User: A glutamate sits one residue from the C terminus of my target, a DUF4325 domain-containing protein from Methanosphaera sp. rholeuAM74. How does this antibody Fv meet it?

Target: MTIELKIVNYLDEYLISDKMAIALFNQIKNISDEKIIFDFTDVKHITPDFATQYVFIRENMAKNIEEINLTEEQKAIFMIAKIEL

Starting Fv: VH: DVQLQESGPSLVKPSQTLSLTCSVTGDSSTSGAWSWIRKFPGNRLEYMGYVGYRGSTLYNPSLKSRISITRDTSKNQYYLDLNSVTTEDTATYYCANKNLEYWGQGTLVTVSA VL: DIVLTQSPATLSVTPGNSVSLSCRASQSIIDALHWYQQKSHESPRLLIKAASTRMSGIPSRFSGSGSGTDFTLSINSVETEDFGMYFCQQALLRLLTFGGGTKLEIK

Co-folded model of the target and the binder:
């Protein structure tokens, strides 16, 4: 009912484009679990383009998504994206 | 409890700039992104773009050289400027929040000589 | 660009009967598909978010289904207040796009 997915196994250590955020959510579209936990361990960089697209998709989907192991810098980039949108 | 209202001219001449104001009241008026949408005769909707809380913008590429969306946070107002209009810009113009849950009443703008 | 194709363009129904409205996306949008109702002289009203989540205050006779490219809005036992335009809208890309609409009218 909950699945934990390590981001670098699905994408890259560098999360730089909005297309990467779209690709992430497309890969998880058929997961039947009600809750998905994205584990950001080993992610080295997140750009505003990725973060904004990620937050936008997350807020327009029905699935429950939680992020873990974000650095303080990464938490800040996601918070800025949430405020902007 | 968010309320939006469009205001501006109902008639604009070709080659001029169409300028509209969206006035926003309610609990969410100072945060998030705000959008402009238009509805052409024949019921076709077109998303024009948004301005974010910190002033970032996204514009429909079909309008990119002509469109400007700006904000004045002290007045809770958002502005649409569309320059070099033609009769094909005749439409009802709506402002809305980014997720398009709250819409203004719409204002018909006719572009005619 | 993501193109949304709605069908039929017009749907005539006798009140009390049920209908289904179709929206097809040119590429997968997962479940990021919203449905709007617009009655004459009114602004669009958000009915269904994320393919199937009914908004607060929307009657239970409205339901949404589908994922990927094929989406359906169902109205069980249509009431006279339901006549008007229905639009689907993708929310996968921040540059939002709308379907061409389905007109629901009295038979």
């Amino acid at each position: 009912m909950t699945i934990e997915l390590k981001i670098v196994n699905y994408l890259d250590e560098y999360l730089i484009s909005d297309k990467m955020a779209i690709a992430l959510f497309n890969q998880i579209k058929n997961i039947s679990d009600e809750k998905i936990i994205f584990d950001f361990t080993d992610v080295k960089h997140i750009t505003p383009d990725f973060a904004t697209q990620y937050v936008f998709i997350r807020e327009n989907m029905a699935k429950n998504i939680e992020e873990i192991n974000l650095t303080e810098e990464q938490k800040a980039i996601f918070m800025i994206a949430k405020i902007e949108l | 409890d968010v309320q939006l209202q469009e205001s501006g001219p109902s008639l604009v001449k070709p080659s001029q700039t169409l300028s509209l104001t969206c006035s926003v009241t309610g609990d969410s008026s100072t945060s998030g992104a705000w959008s402009w949408i238009r509805k052409f005769p024949g019921n076709r909707l077109e998303y024009m773009g948004y301005v974010g809380y910190r002033g970032s913008t996204l514009y429909n590429p079909s309008l990119k050289s002509r469109i400007s969306i700006t904000r004045d946070t002290s007045k809770n107002q958002y502005y649409l400027d569309l320059n070099s209009v033609t009769t094909e810009d005749t439409a009802t113009y709506y402002c809305a929040n980014k997720n398009l849950e709250y819409w203004g009443q719409g204002t018909l703008v006719t572009v005619s000589a | 660009d993501i193109v949304l194709t709605q069908s039929p363009a017009t749907l005539s129904v006798t009140p009390g009967n049920s209908v289904s409205l179709s929206c097809r996306a040119s590429q997968s949008i997962i479940d990021a598909l919203h449905w709007y109702q617009q009655k004459s002289h009114e602004s669009p009203r958000l009915l269904i978010k994320a393919a199937s989540t009914r908004m607060s205050g929307i009657p239970s006779r409205f339901s949404g289904s589908g994922s990927g490219t094929d989406f359906t809005l169902s109205i069980n036992s249509v009431e006279t207040e339901d006549f008007g335009m229905y639009f689907c809208q993708q929310a996968l890309l921040r540059l939002l796009t709308f379907g061409g609409g389905t007109k629901l009218e009295i038979k």

Reply: That glutamate, E84, hydrogen-bonds to CDR-H2, while VL covers a largely helical surface including I22, F56, I57 and N60. Every structure and binding outcome here is predicted, and none is measured. Numbering is sequential along each chain. Binder residues carry VH or VL, and unlabelled residues are the target's. The best design so far is the incumbent.

User: Quick check on VL A50->S: gain, loss or wash?

Reply: A predicted wash. Serine keeps this CDR-L2 position against M61 and A62 and adds a hydrogen bond to the N60 backbone, which may only repay the cost of taking its hydroxyl out of water.

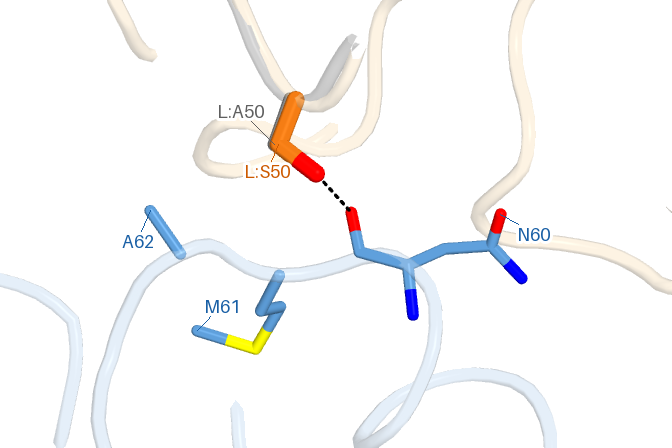
VL A50->S beside N60, M61 and A62, with the old side chain gray, the new one orange and target residues blue. Only one of the repeated predictions is pictured each time, with dashes for its possible hydrogen bonds; the description keeps to bonds found in a majority of the models.

User: How does VH G32->V fare against the incumbent?

Reply: Far worse, by prediction. The CDR-H1 glycine only grazes I83, E84 and L85, yet valine leaves the complex without a reliable pose. The contacts do not explain why.

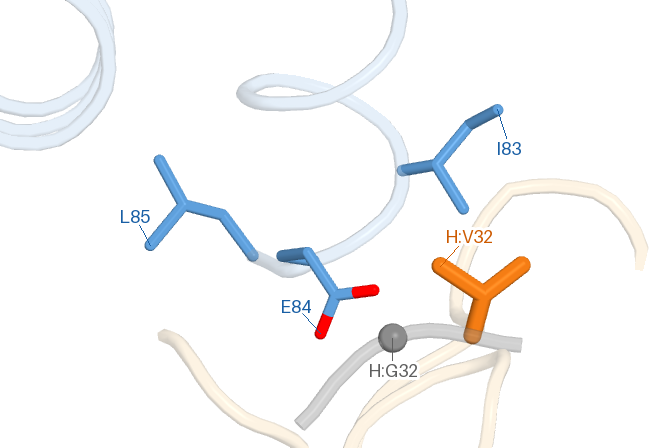
VH G32->V near I83, E84 and L85.

User: Is VH R54->V worth it?

Reply: Not for binding, as no change is expected. Valine loses arginine's contact with I80, but the hydrogen bond to E84 comes from the CDR-H2 backbone and survives.

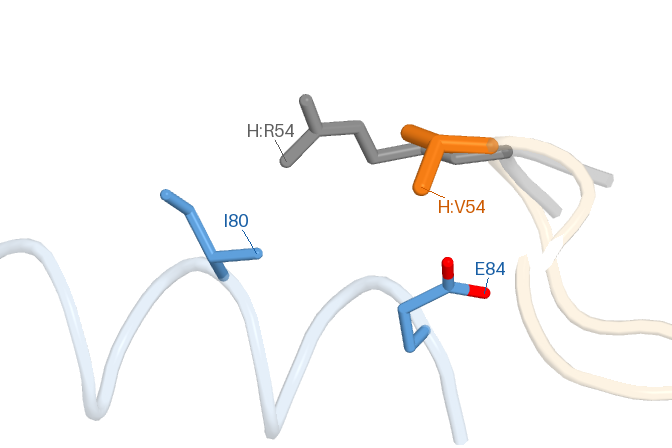
VH R54->V with I80 and E84.

User: VH R54->K with VL D31->Y: gain, loss or wash?

Reply: A predicted loss. The arginine meets I80 and E84, and the CDR-L1 aspartate lies against M61. The double mutant cannot be placed with confidence. Since VH 54 tolerates valine, the bulky tyrosine is a suspect, but neither mutation is isolated.

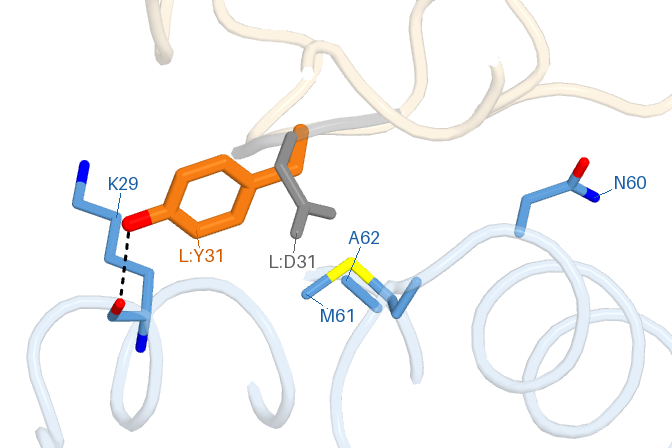
VL D31->Y near K29, N60, M61 and A62.

User: How does VL A32->L compare?

Reply: It is predicted to bind better and becomes the incumbent. Alanine in CDR-L1 hardly reaches N60, whereas leucine rests against I57, N60 and M61, probably filling a gap with nonpolar surface. VL K49 also gains contact with N60 and VL L92 with I22, though VL D31 leaves M61.

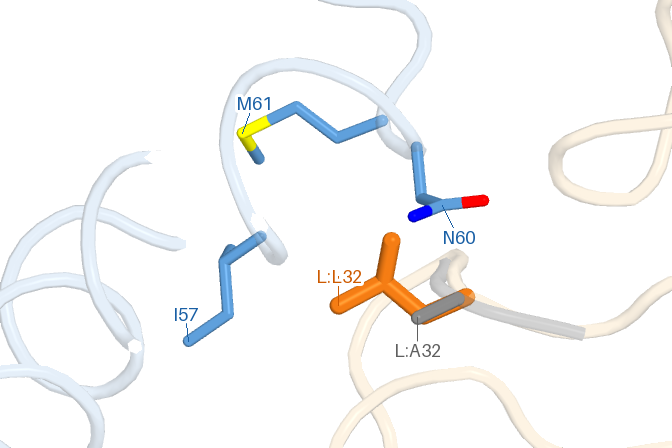
VL A32->L with I57, N60 and M61.

User: Would VH Y53->F pay off?

Reply: No change in binding is expected. Phenylalanine keeps the I83 contact and the backbone hydrogen bond to E84, so the hydroxyl in this CDR-H2 position looks dispensable.

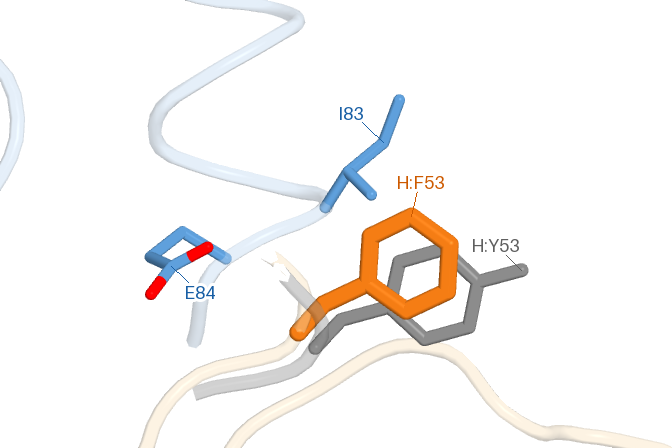
VH Y53->F beside I83 and E84.

User: Gain, loss or wash for VL L32->Y with VL L92->V?

Reply: A large predicted loss. Both leucines touch I57, with VL L32 also covering N60 and M61, and VL L92 in CDR-L3 reaching I22. No dependable pose remains. Tyrosine may crowd the patch or valine may fall short, but the pair hides which matters.

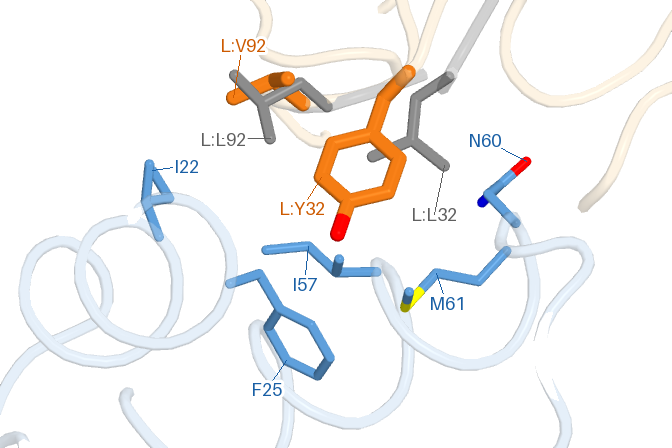
VL L32->Y and VL L92->V among I22, F25, I57, N60 and M61.

User: How do VH A33->V and VL L32->A fare together?

Reply: Worse, in the prediction. Valine in CDR-H1 touches L85 as alanine does, while shrinking VL 32 gives up I57 and M61. VH K98 trades F56 for L85 and a salt bridge with E59. Undoing the helpful leucine is the likely cause, though valine may contribute.

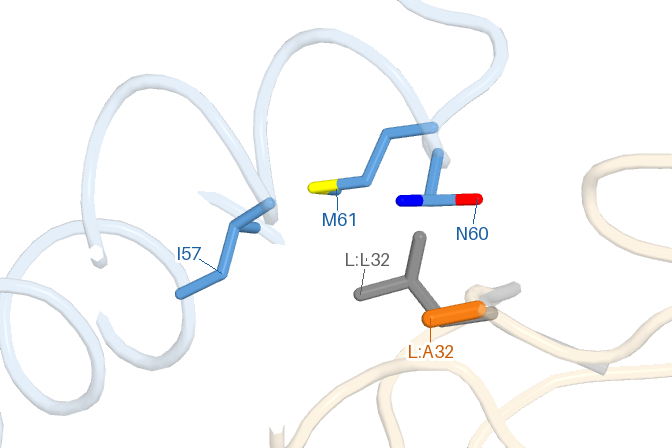
VL L32->A with I57, N60 and M61.

User: Are VH Y53->G and VL I30->V worth making?

Reply: Binding is expected to stay level. Glycine loses I83, which VH R54 picks up, and still bonds to E84 through its backbone. In CDR-L1, valine touches K29 in place of F25 and N26. Neither original side chain appears essential.

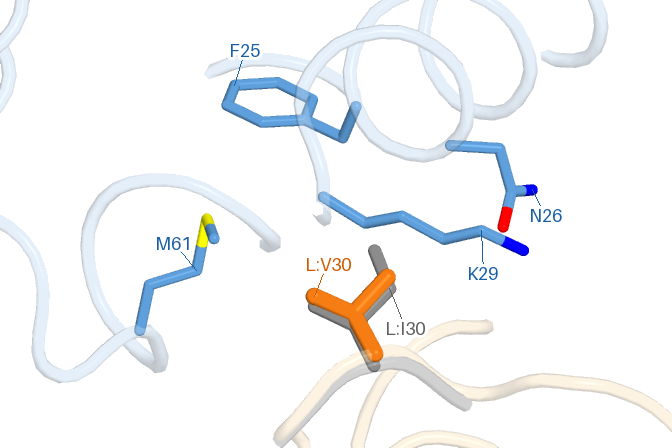
VL I30->V near F25, N26, K29 and M61.

User: Quick check on VL L93->E?

Reply: A predicted gain, making it the incumbent. Both side chains only brush I22, Q53 and F56, so the benefit looks indirect. Its CDR-L3 neighbour VL R94 adds a salt bridge with D49, VH Y53 gains a backbone-to-backbone bond with E84, and VH K98 reaches L85. Glutamate may also suit a barely buried position better than leucine.

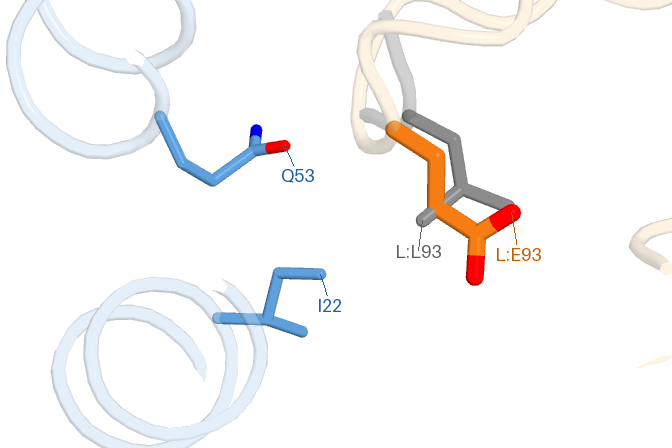
VL L93->E near I22 and Q53.

User: How does VH A33->R measure up?

Reply: About equally, by prediction. Alanine bonds to the E84 backbone and touches L85, while arginine reaches F56 and bonds to the L85 backbone. Meanwhile VL K49 loses E59 and N60, and VL A50 loses M61, perhaps cancelling any benefit.

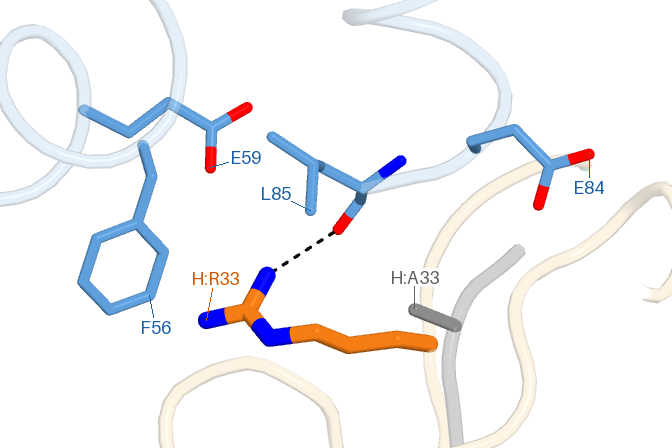
VH A33->R with F56, E59, E84 and L85.

User: Is VH S56->H with VL R94->S worthwhile?

Reply: Probably not, as binding is predicted to fall sharply. Histidine loses the CDR-H2 serine's hydrogen bonds to E84. At VL 94, serine gives up salt bridges with D18 and D49, hydrogen bonds to Q53 and packing against T52 and F56, being too short and uncharged to replace arginine. Two polar anchors go at once, so the blame cannot be divided.

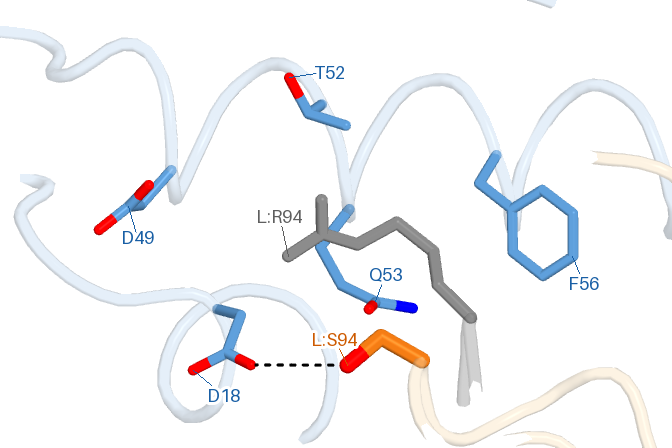
VL R94->S with D18, D49, T52, Q53 and F56.

User: VH Y53->Q: gain, loss or wash?

Reply: A predicted wash. Glutamine packs less on E84 but retains I83 and the backbone bonds to E84, while VL A50 slips off M61 and A62. Again the main chain seems to do the work at VH 53.

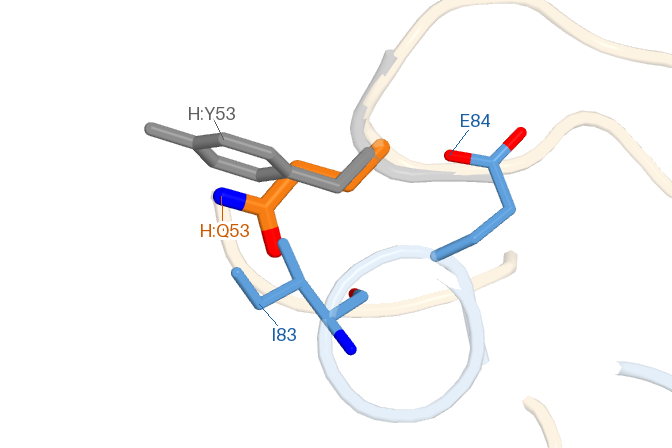
VH Y53->Q beside I83 and E84.

User: How does VH G32->D with VL D31->I compare?

Reply: The two designs are predicted to be about equal. Isoleucine swaps a hydrogen bond to the A62 backbone for nonpolar contact with M61. The new aspartate makes no lasting target contact, and neighbouring VH A33 lets go of E84 and L85. So VH 32 need not be glycine, at least in this pairing.

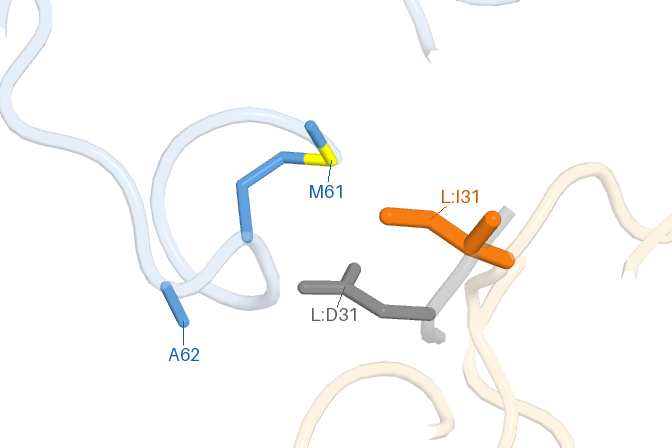
VL D31->I beside M61 and A62.

User: Should I take VH G32->K with VL L92->W?

Reply: Probably not, since a steep drop in binding is predicted. The glycine skims the target's C terminus and the leucine sits against I22 and I57, but the mutant has no trustworthy pose. Tryptophan may be too big for that space, though lysine could equally be responsible.

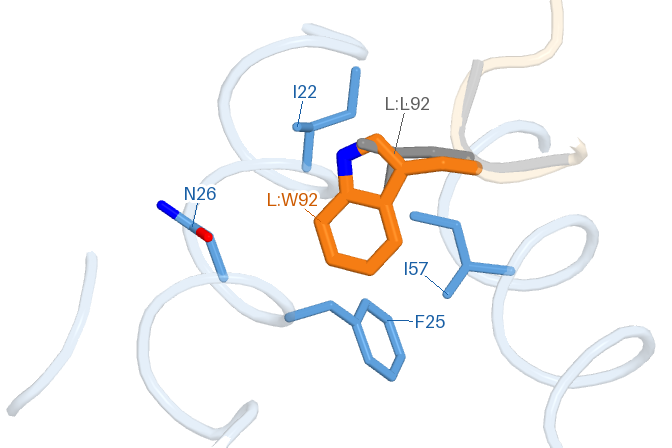
VL L92->W among I22, F25, N26 and I57.

User: Gain, loss or wash for VH A33->R with VH Y53->Q?

Reply: A predicted wash, like each alone. Arginine adds F56, and both positions keep their backbone bonds to E84. However, VH K98 loses L85, and the hydrogen bonds from VL H34 to N60 and VL K49 to E59 disappear, so contacts seem merely redistributed.

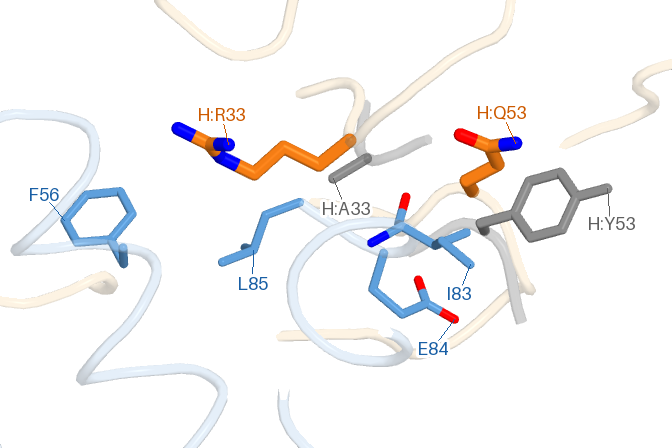
VH A33->R and VH Y53->Q with F56, I83, E84 and L85.

User: How does VL A50->D with VL L92->M fare?

Reply: Better, by prediction, and it becomes the incumbent. Methionine keeps leucine's contacts with I22 and I57 and its backbone bond to Q53, while aspartate leaves M61 and A62. VL S28 gains hydrogen bonds to N26 and K29, as VL H34 and VL K49 lose theirs to N60 and E59. A flexible methionine may let VL settle toward N26, but neither mutation can be credited alone.

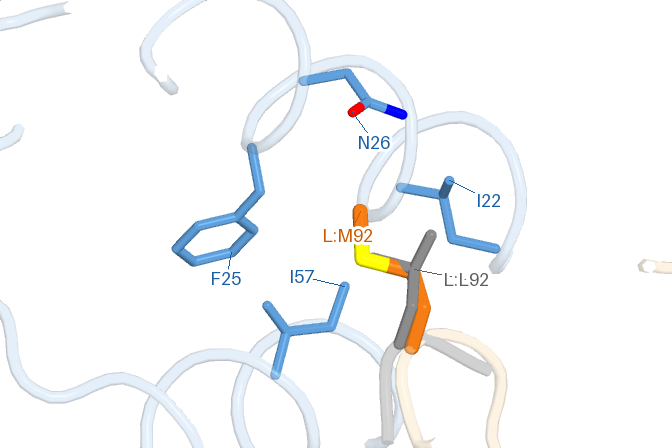
VL L92->M among I22, F25, N26 and I57.

User: Is VH K98->R with VL S28->G worth it?

Reply: No change in binding is expected. Arginine in CDR-H3 covers F56 and L85 just as lysine does. Glycine in CDR-L1 drops the side-chain bonds to N26 and K29 but keeps the backbone bond to N26, and VL I30 gains M61. The serine hydroxyl therefore looks optional.

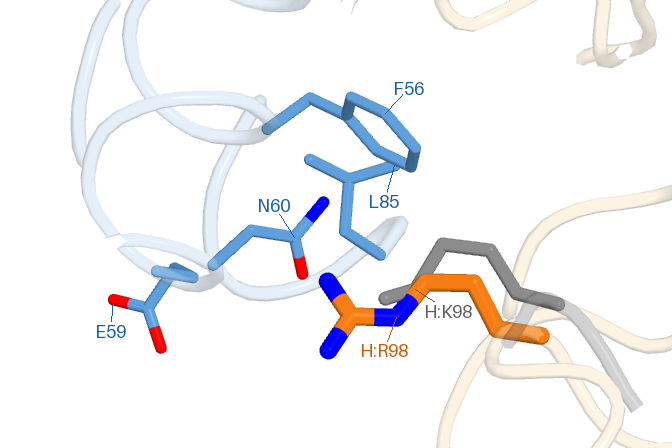
VH K98->R with F56, E59, N60 and L85.

User: Which design is best overall?

Reply: The one carrying VL A32->L, VL A50->D, VL L92->M and VL L93->E, with VH unchanged. It is predicted to bind far better than the start, with a confidently modelled interface.

Best Fv: VH: DVQLQESGPSLVKPSQTLSLTCSVTGDSSTSGAWSWIRKFPGNRLEYMGYVGYRGSTLYNPSLKSRISITRDTSKNQYYLDLNSVTTEDTATYYCANKNLEYWGQGTLVTVSA VL: DIVLTQSPATLSVTPGNSVSLSCRASQSIIDLLHWYQQKSHESPRLLIKDASTRMSGIPSRFSGSGSGTDFTLSINSVETEDFGMYFCQQAMERLLTFGGGTKLEIK

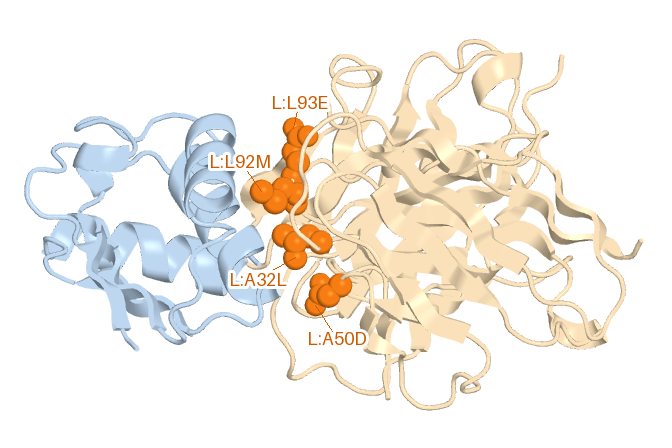
The whole final complex, with the target pale blue, the binder pale orange and side chains that differ from the start as orange spheres.

User: What does this target want from a binder?

Reply: The predictions favor medium-sized nonpolar side chains over I22, I57 and M61: leucine at VL 32, and methionine or leucine at VL 92. They favor arginine at VL 94, pairing with D49 and lying across T52, Q53 and F56, with VL L96 and a long basic residue at VH 98 also covering F56. Glutamate beats leucine at VL 93, despite ending up near the like-charged D18.

E84 is held by the CDR-H2 backbone and the small hydroxyl side chain of VH S56, leaving considerable freedom at VH 53 and some at VH 54.

The predictions argue against valine at VH 32 and against replacing VH S56 and VL R94 together. Large aromatics at VL 31, 32 or 92, alanine at VL 32, valine at VL 92 and lysine at VH 32 also call for caution, though each mutation appears only in a losing pair.